# Mutations at the interface between a nanobody and an AMED_5909 family protein

The target is an AMED_5909 family protein from Actinokineospora, or possibly one domain of it: MKKVKEPRTLAEAHELLSPLCPGQDRPLAERLAFYRRSVQVYERIAEIDRAHHHEALYWVGRERAKAEEIEGRIRQQREVSGRVDSAG

The starting binder is a nanobody: QVQLVESGGGLVQAGGSLRLSCAASGSGFTILNMGWYRQAPGKQRELVAVISRGGFTLYADSVEGRSTISSDNAKNTVYLQLSSLKPEDTAVYYCNAGATSKSNPFKVKRYWGQGTQVTVSS

In silico complex, binder last:
């Protein structure tokens, strides 16, 4: 059942993902969702695009790091909000 | 600028199917992707599906295996077939396009339709 045309090469993954990347002015949750999905796509590319295996792994690492940074910012915002409420 | 016209929403029983359509119009731009987002009451807007100009697709996990996105690039039109619908699929579905202008081909702007209601009854 091949109803989905998934990217199979690094170049195809870039074509799909690069124009979808949200700007830094977008809500953190929206940005996090994009980077988490981007990691999944590049992980599959690393498995199937043998010519670009190591480059695809590099992209996995980059997108994962961005997701982790955003997760930390969300966590920090919750901690600051809790502390402000306690002090107020 | 890009205008998006959606159609195909409505009321359907759980387990049923719907087909959404969206046509883009306007001049002076190149569409790089088109797709669908949805927003249920009290929730953040989330991606449902998107298709690139080259035909590559991305689906949200929640609809993977139950949806098919396709496009007619010559008509700047995108279609979303939803099947095995569940009450949690109830939302306003927004057509979306990412496009660049001829004067600034390196900056992608996003354009949105007015939304179409999909309601899935149990």
């Amino acid at each position: 059942m091949k109803k989905v045309k998934e990217p199979r090469t690094l170049a195809e993954a870039h074509e799909l993902l690069s124009p979808l990347c949200p700007g830094q002015d977008r809500p953190l949750a929206e940005r996090l969702a994009f980077y988490r999905r981007s990691v999944q796509v590049y992980e599959r590319i690393a498995e199937i695009d043998r010519a670009h295996h190591h480059e695809a792994l590099y992209w996995v690492g980059r997108e994962r790091a961005k997701a982790e940074e955003i997760e930390g910012r969300i966590r920090q915002q919750r901690e600051v909000s809790g502390r402000v409420d306690s002090a107020g | 600028q890009v205008q998006l016209v959606e159609s195909g929403g409505g009321l359907v029983q759980a387990g049923g199917s719907l087909r959404l359509s969206c046509a883009a119009s306007g001049s002076g731009f190149t569409i790089l992707n088109m797709g669908w987002y949805r927003q249920a009451p009290g929730k953040q807007r989330e991606l449902v599906a998107v298709i690139s100009r080259g035909g590559f697709t991305l689906y949200a996990d929640s609809v993977e295996g139950r949806s098919t996105i396709s496009s007619d690039n010559a008509k700047n039109t995108v279609y979303l077939q939803l099947s095995s619908l569940k009450p949690e699929d109830t939302a306003v579905y927004y057509c979306n396009a990412g496009a660049t202008s001829k004067s600034n081909p390196f900056k992608v702007k996003r354009y949105w339709g007015q939304g179409t209601q999909v309601t899935v009854s149990s």

Numbering is sequential along each chain and follows no antibody scheme. The site combines the target's N-terminal loop, around Lys5 and Pro7, with helical surface bearing Glu15, Leu16, Pro19, Leu20 and Arg37. The binder meets it mainly through CDR2. Nothing here is measured: structures and effects on binding are all computed.

Each trial mutates the best binder so far, called the template, and is compared with it.

## 1. Positions 32, 55, 56 and 58

The binder receives isoleucine in place of Leu32 and Leu58, asparagine in place of Gly55 and tyrosine in place of Phe56. On the target, Leu32 touches Pro19, Gly55 grazes Lys5, Leu58 meets Leu16 and Arg37, and Phe56 lies against Lys5, Pro7, Glu12 and Glu15. With these mutations, the predicted association seems to deteriorate sharply. No reliable pose emerges, and the four effects cannot be separated.

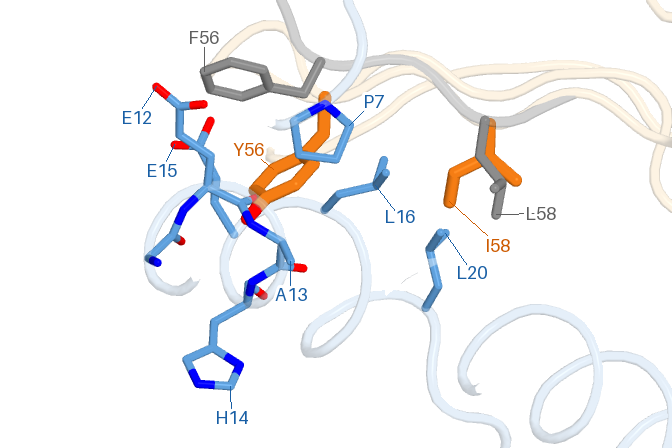
Tyr56 and Ile58 laid onto the template's pose near target Pro7, Glu15 and Leu16, with old side chains gray, new ones orange and target residues blue. Dashes in these pictures mark polar contacts in a single prediction; the text goes by what most predictions agree on, which may be fewer bonds.

## 2. Positions 53 and 56

This trial puts lysine in place of Arg53, which only brushes target Glu15, and tryptophan in place of Phe56, which sits between the target's loop and helix. The pair appears highly detrimental to predicted binding. The binder cannot be placed with confidence. The larger ring may not fit, although lysine could contribute.

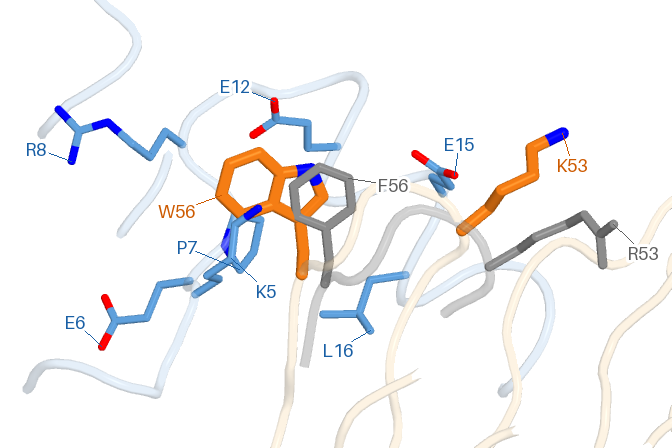
Trp56 and Lys53 with target Lys5, Pro7, Glu12 and Glu15.

## 3. Positions 52 and 58

CDR2 takes alanine in place of Ser52, which hydrogen-bonds to target Glu15, and proline in place of Leu58, which contacts target Leu16 and Arg37. Once these are introduced, the modelled interaction weakens greatly. The pose is uncertain. Alanine lacks the bonding hydroxyl and proline may distort the strand; either could be responsible.

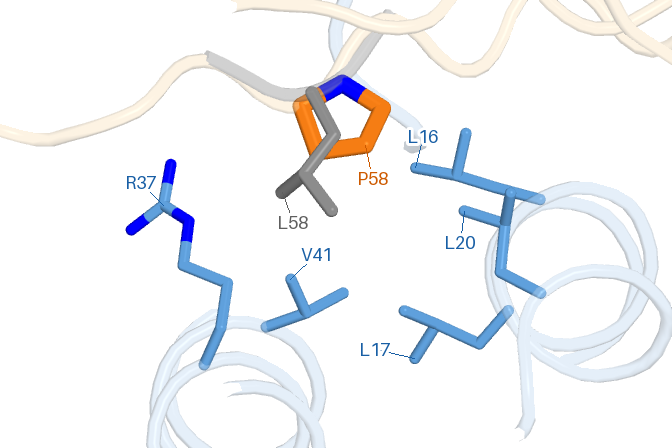
Pro58 laid onto the template's pose near target Leu16, Arg37 and Val41.

## 4. Positions 56 and 98

The mutations are isoleucine in place of Phe56, beside target Pro7, and leucine in place of Gly98, a CDR3 residue without steady target contact. Predicted binding afterwards deteriorates markedly, leaving no dependable pose. Altered shape at 56 or added bulk at 98 might account for this.

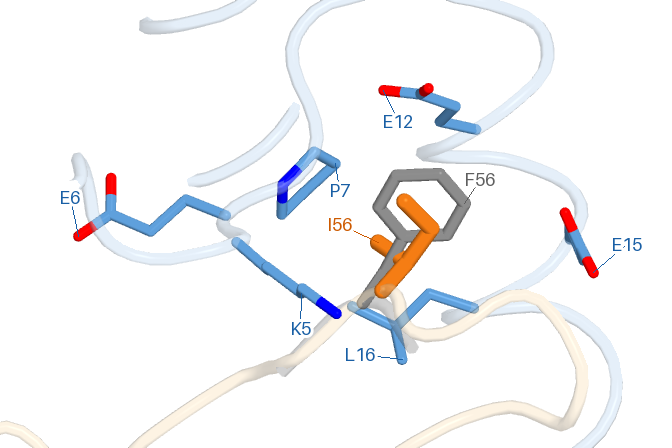
Ile56 with target Lys5, Pro7, Glu12 and Glu15.

## 5. Positions 53, 54, 56 and 110

Alanine stands in place of Arg53, tryptophan in place of Gly54, glutamine in place of Phe56 and valine in place of Arg110. Arg53 skims target Glu15, Gly54's backbone bonds to target Lys5 and Glu15, Phe56 covers target Pro7, and Arg110 bonds to the target backbone at Pro19. The modelled interface is plausibly far less stable. No trustworthy pose remains. Crowding at the closely apposed position 54 is one of several possible causes.

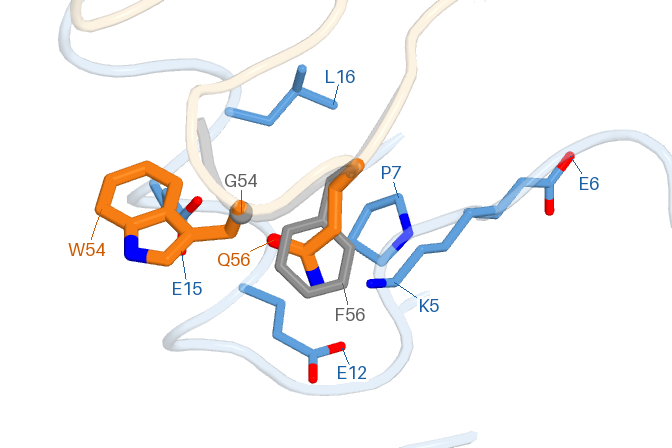
Gln56 and Trp54 laid onto the template's pose near target Lys5, Pro7 and Glu15.

## 6. Positions 33 and 52

The binder takes glutamine in place of Asn33, which lightly touches target Pro19 and Leu20, and methionine in place of Ser52, which meets target Glu15 and Leu16. With both, the computed association seems to deteriorate severely. The binder's placement is unresolved. Both side chains are longer and may hold the helix away, and methionine cannot reproduce serine's hydrogen bond.

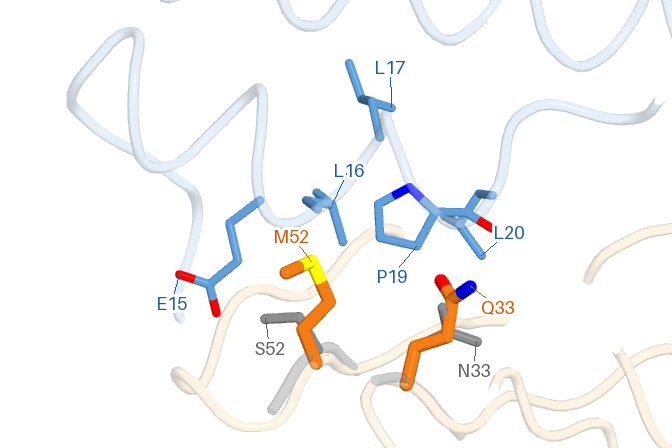
Met52 and Gln33 laid onto the template's pose near target Glu15, Leu16, Pro19 and Leu20.

## 7. Position 33

CDR1 receives alanine in place of Asn33, the marginal neighbour of target Pro19 and Leu20. The mutation appears beneficial to predicted binding, and the variant becomes the template.

Binder Ala33 now rests against both residues. Binder Val50 gains contact with target Leu16, and binder Arg110 adds hydrogen bonds to the target backbone at Ser18 and Cys21. Exchanging a polar amide for a methyl group probably lets this nonpolar patch seat more closely.

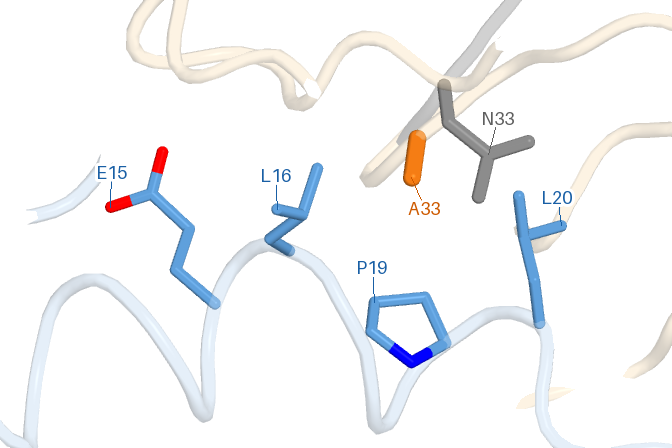
Binder Ala33 with target Leu16, Pro19 and Leu20.

## 8. Positions 55 and 57

This trial places tyrosine in place of Gly55, which grazes target Val4, Lys5 and Glu15, and valine in place of Thr57, which touches target Val4 and hydrogen-bonds to the backbone of target Lys5. Once both are introduced, the predicted interaction strengthens, and both are carried forward.

Tyr55 reaches target Lys2, and positions 55 and 57 both form backbone-to-backbone bonds with target Lys5. Val57 gives up threonine's additional bond but stays against target Val4. Strand-like pairing with nonpolar cover may explain the gain, though neither mutation is isolated.

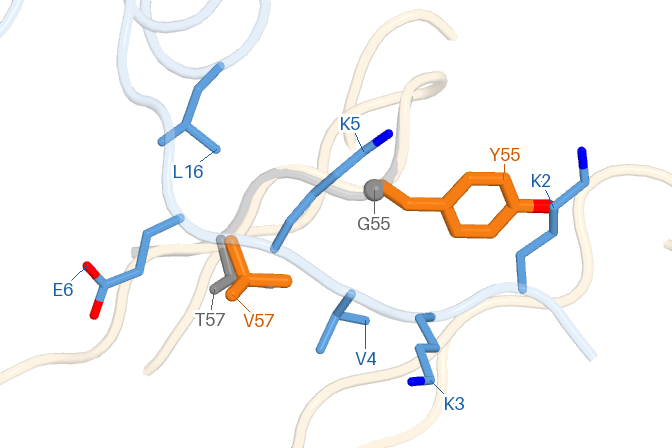
Val57 and Tyr55 with target Lys2, Val4 and Lys5.

## 9. Position 98

Leucine in place of Gly98 is now tested alone; in this template the glycine just reaches target Pro19 and Leu20. Predicted binding deteriorates steeply, with no credible pose. There may be no room for leucine, or CDR3 may need glycine's flexibility. This mutation could also account for trial 4, leaving isoleucine at 56 unjudged.

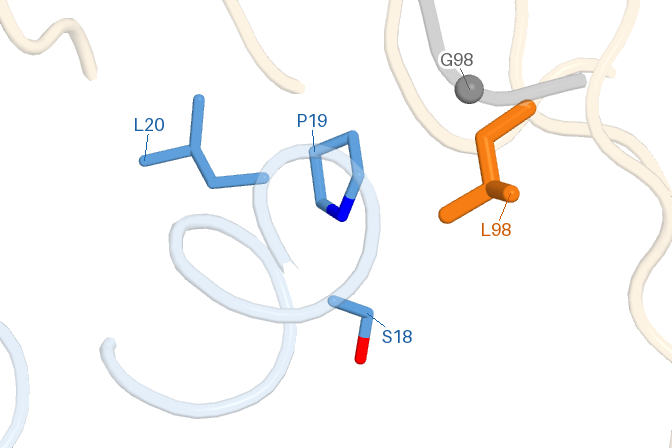
Leu98 with target Ser18, Pro19 and Leu20.

## 10. Positions 57 and 58

The binder regains threonine in place of Val57, next to target Val4, and takes valine in place of Leu58, which contacts target Leu16, Arg37 and Val41. The computed interface is plausibly much less stable. Its geometry is no longer well defined. Since earlier templates accommodate Thr57, suspicion falls on Val58, which may lose leucine's reach without offering anything in return.

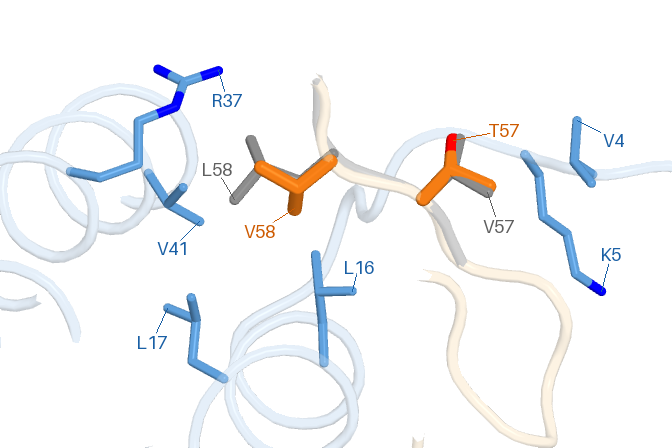
Val58 and Thr57 laid onto the template's pose near target Val4, Leu16, Arg37 and Val41.

## 11. Positions 32, 56, 108 and 110

The mutations are glycine in place of Leu32, aspartate in place of Phe56, phenylalanine in place of Val108 and tryptophan in place of Arg110. Leu32 and Val108 touch target Pro19, Arg110 bonds to the target backbone around it, and Phe56 adjoins target Glu12 and Glu15. With these four, the predicted association seems to deteriorate drastically. No convincing pose is found. The glutamates may repel aspartate, but the surroundings of Pro19 also change extensively.

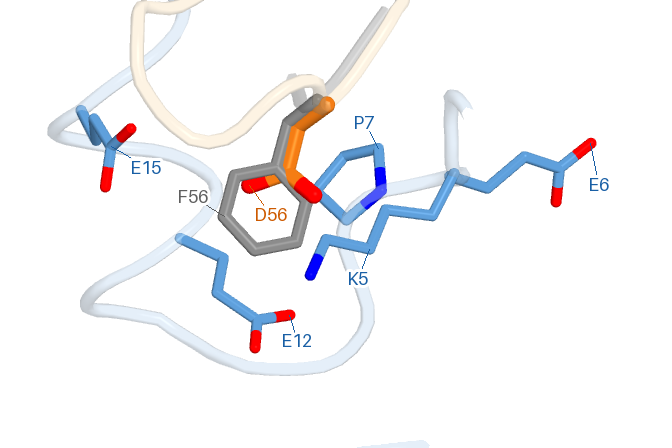
Asp56 laid onto the template's pose near target Pro7, Glu12 and Glu15.

## 12. Positions 32 and 55

This variant has isoleucine in place of Leu32, which touches target Pro19, and alanine in place of Tyr55, which touches target Lys2 and pairs with the backbone of target Lys5. The combination appears strongly detrimental to modelled binding. Both new residues nevertheless keep those contacts, and only that between binder Trp112 and target Arg26 disappears. The contacts do not explain so large a decline.

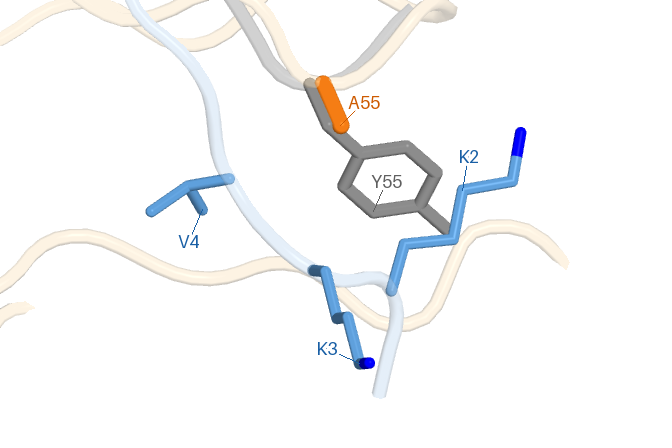
Ala55 with target Lys2, Lys3 and Val4.

## 13. Position 56

The single mutation is glycine in place of Phe56, whose ring contacts target Lys5, Pro7, Glu12 and Glu15. Once it is introduced, the predicted interaction weakens profoundly, and no pose is well supported. Glycine probably leaves a gap between the target's loop and helix, and may also loosen CDR2.

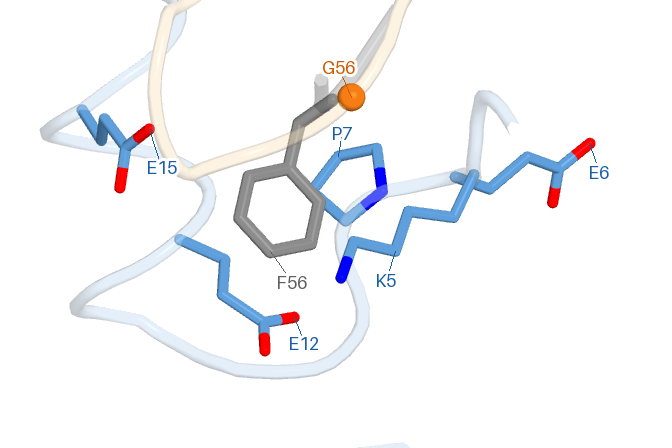
Gly56 laid onto the template's pose near target Lys5, Pro7, Glu12 and Glu15.

## 14. Positions 55, 56, 58 and 110

The binder receives leucine in place of Tyr55, Phe56 and Arg110, and threonine in place of Leu58. On the target, Tyr55 touches Lys2, Phe56 spans Pro7 and its neighbours, Leu58 meets Leu16, Arg37 and Val41, and Arg110 bonds to the backbone of Ser18, Pro19 and Cys21. Predicted binding improves, and all four enter the template.

Leu55 adds contact with target Val4, while Leu56 keeps phenylalanine's partners and adds target Leu16. Thr58 retains target Leu16 and Val41 and hydrogen-bonds to target Arg37, which the similarly shaped valine cannot do through its side chain. Leu110 trades the backbone bonds for nonpolar contact with target Leu20 and Pro22.

The framework also readjusts. Binder Tyr37 and Arg45 meet target Ala33, and binder Gln44 leaves target Ala29 to bond with target Arg36. Target Arg26 loses contact with binder Trp112 and escapes the like charge of binder Arg45. Better nonpolar fit and less repulsion may both help, but no mutation can be credited individually.

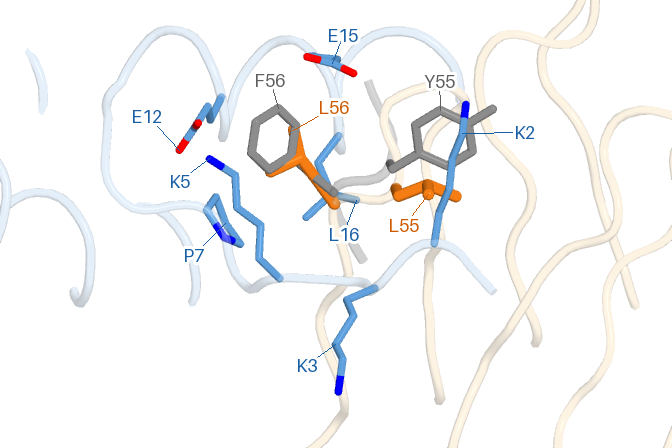
Leu56 and Leu55 with target Lys2, Lys5, Pro7, Glu15 and Leu16.

## 15. Position 59

CDR2 takes methionine in place of Tyr59, whose backbone hydrogen-bonds to target Arg37. The predicted interface is plausibly far less stable, and the binder has no assured position. The contacts do not explain this, because methionine has the same backbone; the ring may support the binder's own structure.

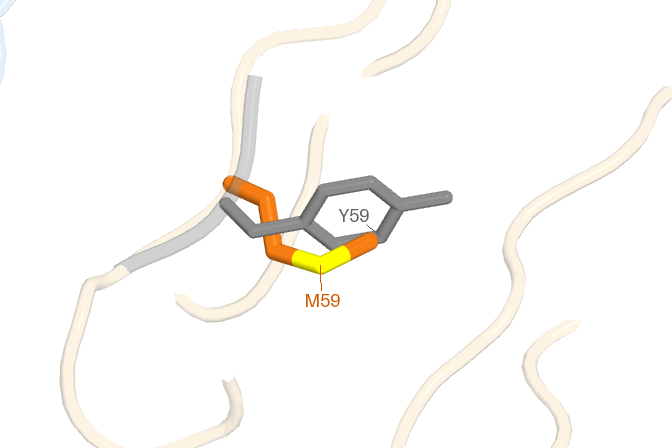
Met59 laid onto the template's pose, with no target residue close enough to draw.

## 16. Position 55

Glycine returns in place of Leu55, which touches target Lys2 and Val4 and pairs with the backbone of target Lys5. With this mutation, the predicted association seems to hold, and the template keeps leucine. The side-chain contacts vanish while the backbone bond survives, suggesting that the bond matters more. This also points towards Ile32 as the liability in trial 12, although the templates differ.

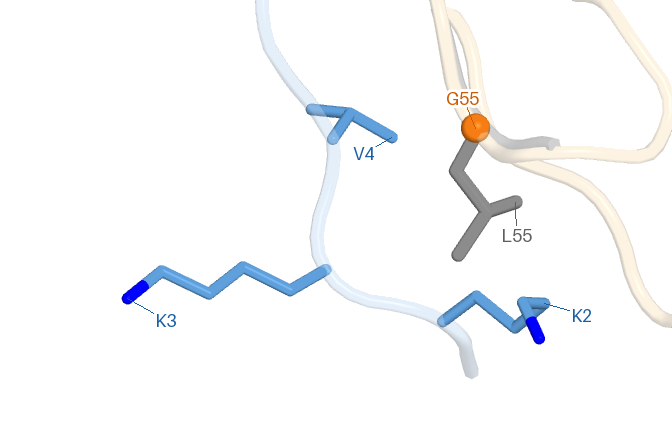
Gly55 with target Lys2, Lys3 and Val4.

## 17. Positions 96 and 108

CDR3 receives leucine in place of Asn96, which grazes target Leu20, and aspartate in place of Val108, which rests against target Pro19. The pair appears severely detrimental to predicted binding. The pose shifts, neither new residue holds a steady contact, and the framework loses target Ala33 and Arg36. A charge probably suits the proline patch poorly, although Leu96 may share responsibility.

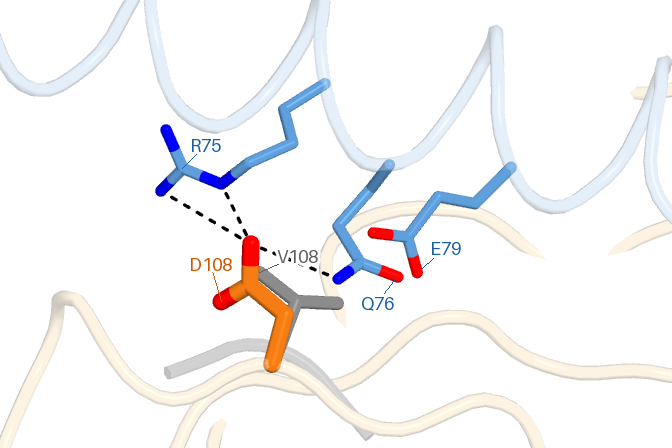
Asp108, with the template laid onto the new pose, and target Arg75, Gln76 and Glu79.

## The resulting design and the target's preferences

The best design is that of trial 14: QVQLVESGGGLVQAGGSLRLSCAASGSGFTILAMGWYRQAPGKQRELVAVISRGLLVTYADSVEGRSTISSDNAKNTVYLQLSSLKPEDTAVYYCNAGATSKSNPFKVKLYWGQGTQVTVSS

It differs from the start by Ala33, Leu55, Leu56, Val57, Thr58 and Leu110. Its interface is confidently modelled, and its predicted binding is far better.

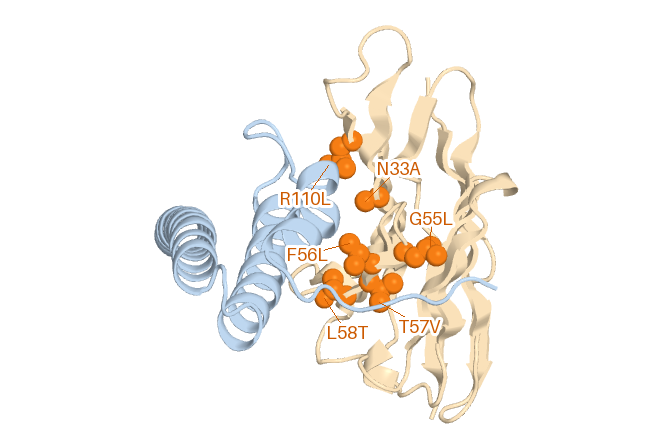
The final complex, with the target pale blue, the binder pale orange and side chains differing from the start as orange spheres.

The predictions favor a CDR2 that pairs with the backbone of target Lys5 through positions 55 and 57, with valine at 57 beside target Val4; the side chain at 55 seems dispensable. Position 56 appears to need a fitting hydrophobic group, leucine or phenylalanine, against target Pro7. Binder Ser52 and Gly54 bond to target Glu15, and position 58 accommodates leucine, or threonine bonded to target Arg37.

Around target Pro19 and Leu20, the predictions favor small residues, alanine at binder position 33 and glycine at 98, flanked by nonpolar Leu32, Val50, Val108 and Leu110. The clearest mutations to avoid are glycine at 56, leucine at 98 and methionine at 59, each very unfavorable alone in the models. Isoleucine at 32, bulk at 52 or 54, valine or proline at 58, and acidic residues at 56 or 108 also warrant caution, though they are tested only in combination.